Edits to an antibody Fv modelled against KhpA

An arginine on a loop of KhpA, a bacterial RNA-binding protein, lay between the two chains of the starting antibody Fv and was touched by both. On one side of it, the heavy chain met the target's acidic strands and loop; on the other, the light chain covered an arginine-bearing helical face. All structures and binding changes described here were computed predictions, and none was measured.

Target sequence, possibly a single domain: MTEPSADVRVLIELIAKALVDAPDEVFVEQFDDGVIELEVAESDVGKVIGRQGRTARAFRSLLSAAGHRAHKRYTLEIIE

Starting design: VH: EVKLHQSGAELVNPGASVKISCKAPGYISNRYIFEWVKQRPGHGLEWIGEIRPYKGKTNYNEKFKDKATFTADTSSNTAYMQLSSLTSDDSAVYYCAKGPEFYWGQGTTVTVSS VL: DIELTQSPSSMYASLGERVTITCKASQDVLDELNWFQQKPGKSPKTLIYHAIWLDDGVPSRFSGSGSGQDYSLIISSLEFEDMGIYYCLQDLKKPFTFGGGTKLELK

Predicted starting complex, target first:
């Protein structure tokens, strides 16, 4: 299976599940208007944001690169 | 590139309301974020807010929450901004833009007389 | 609200000159910083998004750099068509905010 425009929803979901204590409470929804919503357990929000937002910056950087390759723009919203 | 088409210039009296339309092309891709921006000479650009018609969500800049009201008609792929209780400070060029890319409409000039 | 301060507010430059316009944010915007060009009588046009990415169709003489609170737009070799006003925009936190603009005029 070749996915040159990889499903960013799946990518964000996989990474978020690797970072949290409750991976079964990770939900990612991608909308046609370019918004990607990431929801995690309340106790895990800090793990996807990170100190000084460093983890959120990494998510946003990955999305910007994937979007640029795919000629799309994404907006990440971490549901708190 | 997406081309947004806005309604024409408005000359209105103080205290009145005006409703500006913003039509997006390509009905089949009708799930746009519509951003609204005000431009006055000497005041640069100000973000008024946005509407996500697909989700029925709006976000307003607090500065404009009592001035602007966003609606949308998803069947015609058109967003609307109503400006109420107009004063001379509301005289400006108003833009809509497709978010998150910010592809801009041509602008609508609103002039509040006297 | 996040305040964006652009420098300079206006400038003159010659054809072929390297031009740098800066945008300083009042707090870290996590590289969610965009650049727009507005020519006289026209709507703004997107140049750069996420600090570094050129939008489709933008000439390669434009580039963006920076991170955190400090960002720059660079024109490597100024062309006649580059006259206009340049704005930065942060779209990390609502309300989204614009810089005050930089008017670029050719000598």
């Amino acid at each position: 299976m070749t996915e040159p425009s990889a499903d960013v929803r799946v990518l964000i979901e996989l990474i978020a599940k690797a970072l949290v204590d409750a991976p079964d409470e990770v939900f990612v929804e991608q909308f046609d208007d370019g918004v990607i919503e990431l929801e995690v357990a309340e106790s895990d929000v800090g793990k996807v944001i990170g100190r000084q937002g460093r983890t959120a910056r990494a998510f946003r950087s990955l999305l910007s690169a994937a979007g640029h390759r795919a000629h799309k723009r994404y907006t990440l919203e971490i549901i708190e | 590139e997406v081309k947004l088409h806005q309604s024409g210039a408005e000359l209105v009296n103080p205290g009145a309301s005006v409703k500006i339309s913003c039509k997006a092309p390509g009905y089949i891709s009708n799930r746009y974020i519509f951003e609204w921006v005000k431009q006055r000479p000497g005041h640069g650009l100000e973000w008024i807010g946005e509407i996500r018609p697909y989700k029925g969500k709006t976000n307003y800049n607090e500065k404009f929450k009592d001035k602007a009201t966003f609606t949308a008609d998803t069947s015609s792929n058109t967003a609307y901004m109503q400006l109420s209780s107009l004063t001379s400070d509301d005289s400006a060029v108003y833009y809509c833009a497709k978010g998150p890319e910010f592809y801009w409409g041509q602008g609508t000039t609103v002039t509040v007389s006297s | 609200d996040i305040e964006l301060t652009q420098s300079p507010s206006s400038m003159y430059a010659s054809l072929g000159e390297r031009v740098t316009i800066t945008c300083k944010a009042s707090q870290d915007v996590l590289d969610e910083l965009n650049w727009f060009q507005q020519k006289p009588g026209k709507s703004p046009k997107t140049l750069i998004y996420h600090a570094i990415w050129l939008d489709d169709g933008v000439p390669s003489r434009f580039s963006g750099s920076g991170s955190g609170q400090d960002y720059s737009l660079i024109i490597s070799s100024l062309e006649f068509e580059d006259m206009g006003i340049y704005y930065c925009l942060q779209d990390l936190k609502k309300p989204f905010t614009f810089g005050g603009g930089t008017k670029l005029e050719l000598k």

Binder residues carry the prefix H: (heavy) or L: (light) and are numbered sequentially along each chain. Unprefixed residues, such as that loop arginine, R73, belong to the target. Each mutant was made from and compared with the parent, the best design up to that point.

The first mutant was H:G99R/L:Y49W/L:L54Q. H:G99 in CDR-H3 had grazed D33, framework residue L:Y49 had hydrogen-bonded to H68 and packed against R73, and L:L54 in CDR-L2 had brushed H68. The combination appeared highly detrimental to predicted binding. No reliable pose emerged. Tryptophan lacks the tyrosine hydroxyl, and arginine needs far more room than glycine, but neither edit could be singled out.

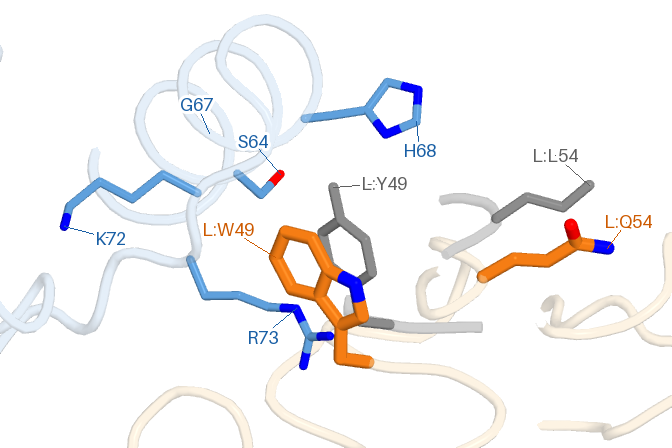
L:Y49W and L:L54Q near S64, G67, H68, K72 and R73, with old side chains in gray, new ones in orange and target residues in blue. These views use one predicted model apiece and draw its polar contacts as dashes; the description keeps to bonds found in a majority of the models.

In H:Y32N/H:P100T/L:L92I, the original CDR-H1 tyrosine had only skimmed D33, the CDR-H3 proline had rested on R73, and the CDR-L3 leucine had lain against R60. This mutant gave a large loss of predicted affinity and could not be placed with confidence. Removing the proline may have loosened CDR-H3, although the other edits could equally have been responsible.

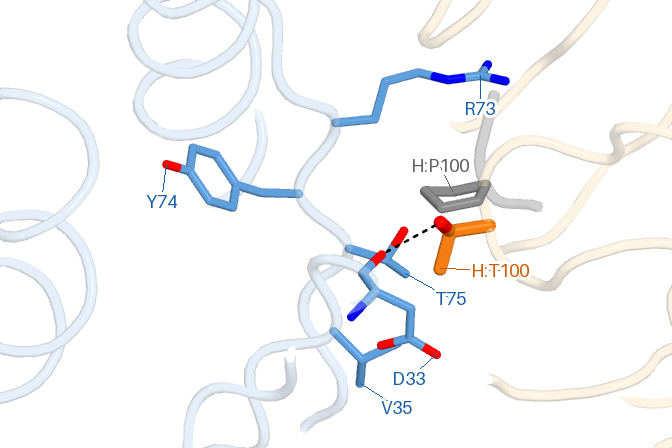
H:P100T with D33, V35, R73, Y74 and T75.

H:R31K replaced a CDR-H1 arginine that had packed against D32 and formed a salt bridge with it. The change seemed to help predicted binding, and the mutant became the parent. Lysine kept the positive charge and the packing but not the salt bridge, so the contacts did not explain the gain.

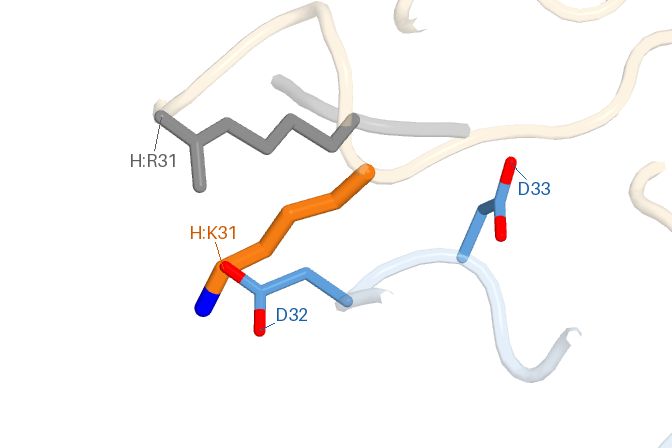
H:R31K beside D32 and D33.

L:L30M altered a CDR-L1 leucine lying against the helical arginines R57 and R60. Following this edit, the binder was expected to bind less tightly than the parent. Methionine touched G53 and R57 but not R60, and neighboring L:D31 lost its salt bridge to R57. The longer, more flexible side chain may have unsettled the loop's charge pairing.

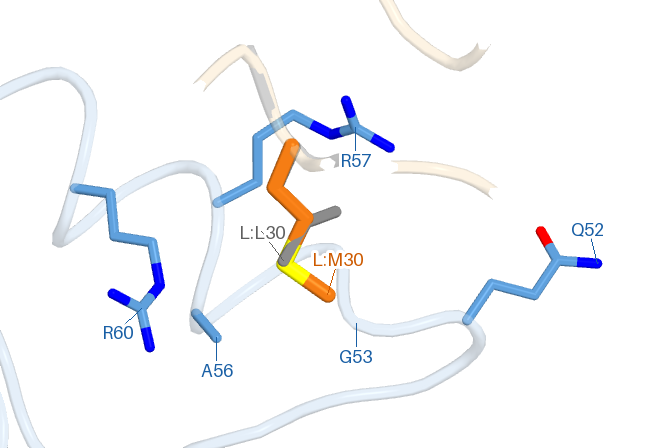
L:L30M among Q52, G53, A56, R57 and R60.

H:F102Q changed a CDR-H3 phenylalanine that had no persistent target contact. The mutant was modelled as a much weaker binder than the parent. Glutamine only grazed R73, while H:E101 lost its packing on R73, L:L30 left R60, and the L:D31–R57 salt bridge disappeared. Losses across both chains suggested that the ring had supported the shape of the binding surface.

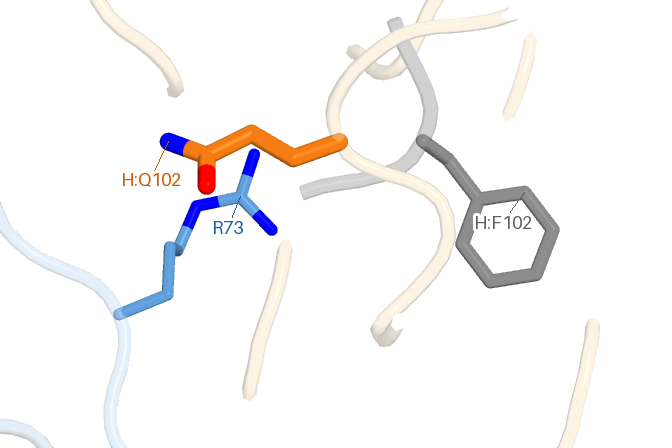
H:F102Q next to R73.

L:D91V removed a CDR-L3 aspartate, likewise without a steady target contact. It appeared severely detrimental to predicted binding, leaving no dependable pose. The aspartate lay near R73, so its charge may have favored that arginine's approach in a way that nonpolar valine could not.

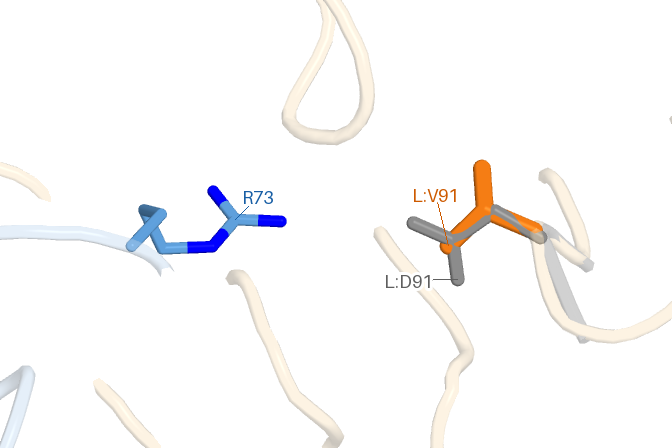
L:D91V near R73, with the mutant laid onto the parent's pose.

Next came H:Y32Q/H:K55Y/H:E101L. H:Y32 had been in marginal contact with D33, H:K55 in CDR-H2 had packed against F31, and H:E101 in CDR-H3 against R73. The result was a gain in predicted affinity, and all three edits were carried forward. H:Y55 packed against E29 and F31 and hydrogen-bonded to E29, H:Q32 brushed F31 and D32, and H:L101 made no lasting contact. H:K31 now reached F31 and formed a salt bridge with E29, whereas H:I33 left D33 and H:R52 left both D33 and V35. In this rearranged interface, H:K98 paired with D32, and L:D91 and H:F102 engaged R73. Tyrosine plausibly suited a strand offering both an aromatic ring and a carboxylate, but its contribution was not isolated.

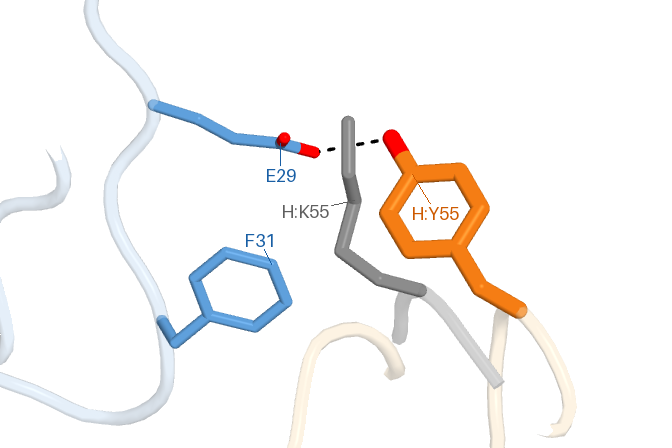
H:K55Y with E29 and F31, the previous binder laid onto the new pose.

H:F102Q was then made in the new parent, where the phenylalanine packed against R73. The change seemed to hurt predicted binding. Glutamine still lay against R73, but H:K98 traded its D32 salt bridge for packing on D33, H:I33 lost its backbone hydrogen bond to D32, and H:K31 no longer packed on E29. New D32 contacts from H:S29 and H:K31 evidently did not compensate. As before, the ring probably mattered for positioning other residues.

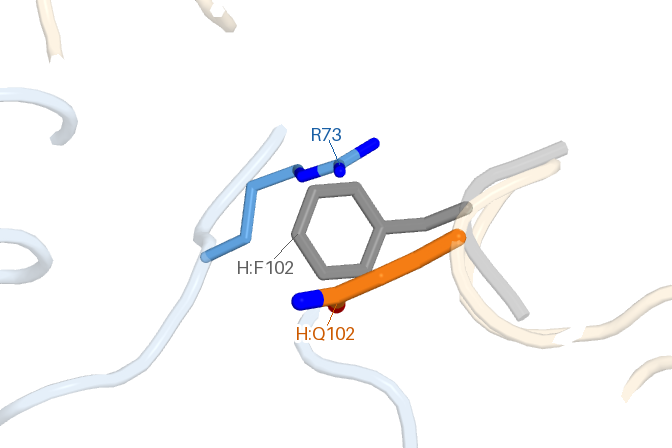
H:F102Q and R73 in the background containing H:Y55.

H:Q32Y/H:P100A/L:D91S restored the CDR-H1 tyrosine and altered two residues around R73. H:Q32 had lightly touched F31 and D32, H:P100 had packed on T75 and hydrogen-bonded to R73 through its backbone, and L:D91 had formed a salt bridge with R73. With these edits, the binder was predicted to bind far less tightly. Alanine kept only the T75 contact, serine made no steady contact, and tyrosine grazed F31 and D33. H:G99 moved its backbone hydrogen bond from R73 to D33, and H:K98 and H:I33 lost their bonds to D32, although H:S29 gained one. A weakened hold on R73 was a likely cause, consistent with L:D91V, though the edits were not separated.

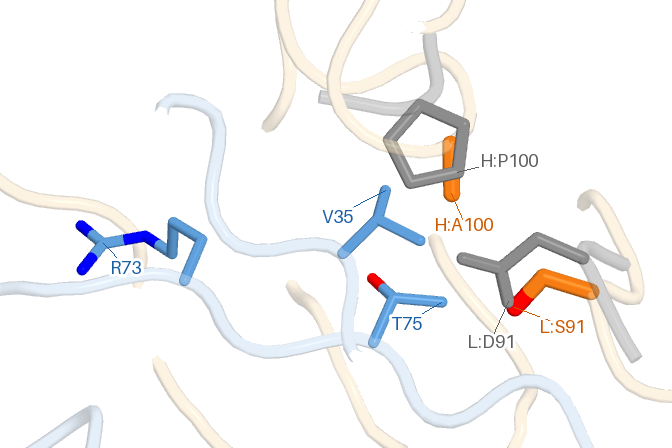
H:P100A and L:D91S with V35, R73 and T75.

H:Y54S shortened a CDR-H2 tyrosine that had touched F31 in the starting design but had no stable contact in this parent. The mutant was a weaker predicted binder. Serine made no steady contact either, yet the H:K98 and H:I33 bonds to D32 and the H:K31 packing on E29 were lost, while H:S29 reached D32 and H:K98 touched D33. Any role of the ring was presumably indirect.

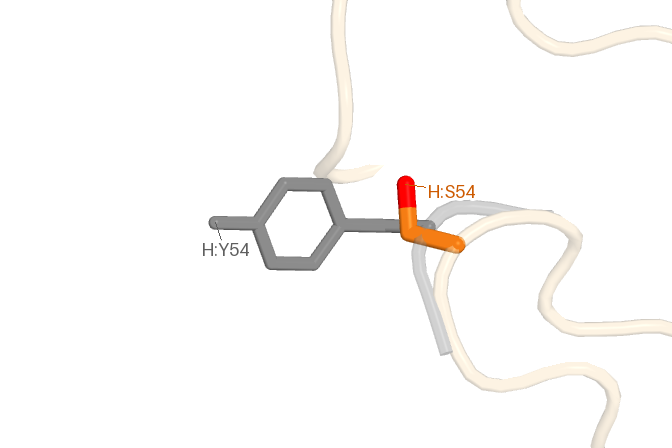
H:Y54S, with no target residue close enough to be drawn.

H:K98T replaced the lysine at the base of CDR-H3 that formed a salt bridge with D32. It appeared strongly detrimental in the predictions. Short, neutral threonine did not engage the target. H:K31 abandoned E29 and F31 to pair with D32, and H:I33 returned to D33. Separate lysines thus seemed necessary to satisfy both E29 and D32.

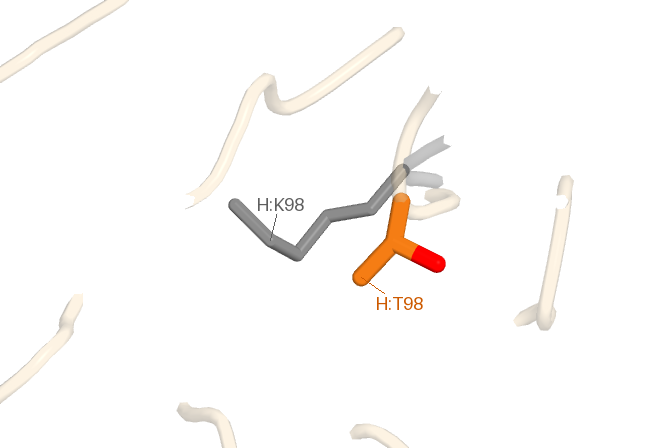
H:K98T with the parent laid onto the new pose and no target residue near enough to be drawn.

H:I33S/L:D28N/L:Y49K spanned the site. H:I33 in CDR-H1 had packed against F31 and V35, with a backbone hydrogen bond to D32; L:D28 in CDR-L1 had formed a salt bridge with R57; and L:Y49 had contacted H68 and R73. Predicted affinity fell steeply, and no convincing pose was found. Reduced hydrophobic bulk, a lost negative charge and a lysine placed beside R73 could each have contributed.

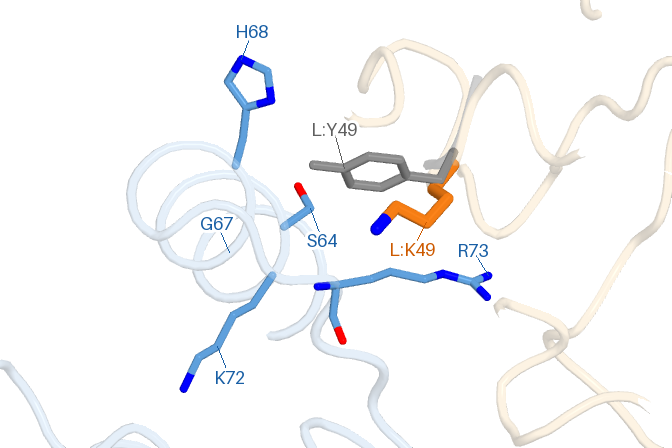
L:Y49K near S64, G67, H68, K72 and R73, with the mutant laid onto the parent's pose.

In H:F102L/L:L30H/L:H50S, the phenylalanine had rested on R73 and the leucine on G53, while the CDR-L2 histidine had packed against R60 and S64 and hydrogen-bonded to S64. These changes seemed to hurt modelled binding badly, and the pose was uncertain. Serine probably covered the helix less well than histidine, but the other two positions had also been sensitive to single edits.

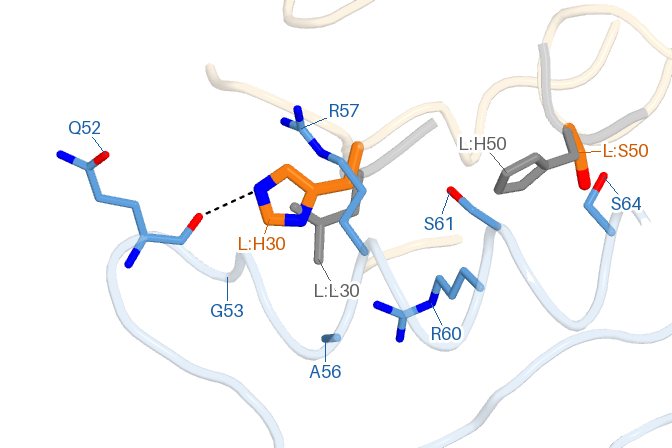
L:L30H and L:H50S along Q52, G53, A56, R57, R60, S61 and S64.

L:D28E lengthened the aspartate paired with R57 by one methylene. Following this edit, the binder was expected to bind much less tightly. Glutamate scarcely touched R57, and L:L92 lost its packing against R60. With the charge unchanged, the salt bridge apparently depended on side-chain length as well.

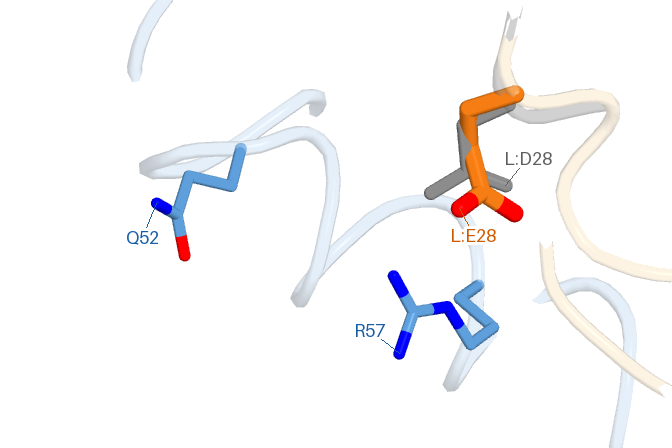
L:D28E beside Q52 and R57.

L:V29T gave a hydroxyl to a CDR-L1 position where valine had made no sustained target contact. The mutant was predicted to be a stronger binder than the parent, and the edit was kept. Threonine also stayed off the target, so direct contacts offered no explanation; a subtle adjustment of the loop facing R57 was one possibility.

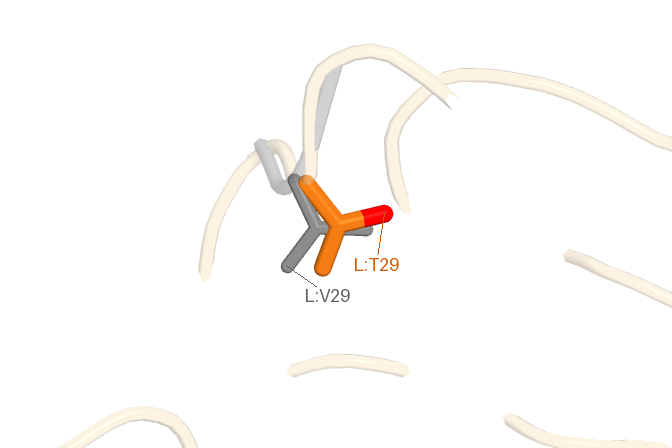
L:V29T, with no target residue within drawing range.

The best design overall was therefore H:R31K/H:Y32Q/H:K55Y/H:E101L/L:V29T. Its predicted binding was far better than that of the starting design, and its interface was modelled with confidence.

Final design: VH: EVKLHQSGAELVNPGASVKISCKAPGYISNKQIFEWVKQRPGHGLEWIGEIRPYYGKTNYNEKFKDKATFTADTSSNTAYMQLSSLTSDDSAVYYCAKGPLFYWGQGTTVTVSS VL: DIELTQSPSSMYASLGERVTITCKASQDTLDELNWFQQKPGKSPKTLIYHAIWLDDGVPSRFSGSGSGQDYSLIISSLEFEDMGIYYCLQDLKKPFTFGGGTKLELK

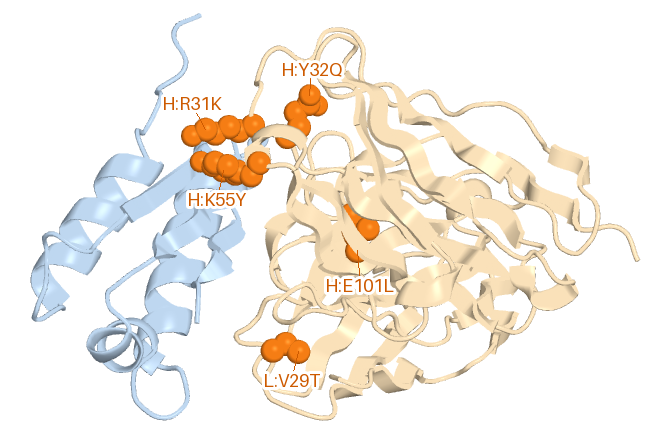
The whole final complex, with the target in pale blue, the binder in pale orange and side chains that differ from the start as orange spheres.

Overall, the predictions favored a binder that matched the target's opposite charges on either side of R73. On the acidic side, they favored lysines at H:31 and H:98 for E29 and D32, with hydrophobic and aromatic packing on F31 from H:I33 and H:Y55; H:R52 and L:K94 supplied further positive charge for E37 and E77. R73 was best accommodated by an aspartate at L:91, rings at H:102 and L:49, and the backbone of H:P100. The helical face called for a short acid at L:28 opposite R57 and leucine rather than methionine at L:30. In the best design it was also met by the acids L:D31 and L:E32, and by L:H50 and L:W53, which hydrogen-bonded to S64, though these residues were never varied alone. The predictions argued against removing the charge at H:98 or L:91, lengthening L:D28, and replacing the rings at H:54 or H:102 with smaller polar side chains, even where those rings did not touch the target.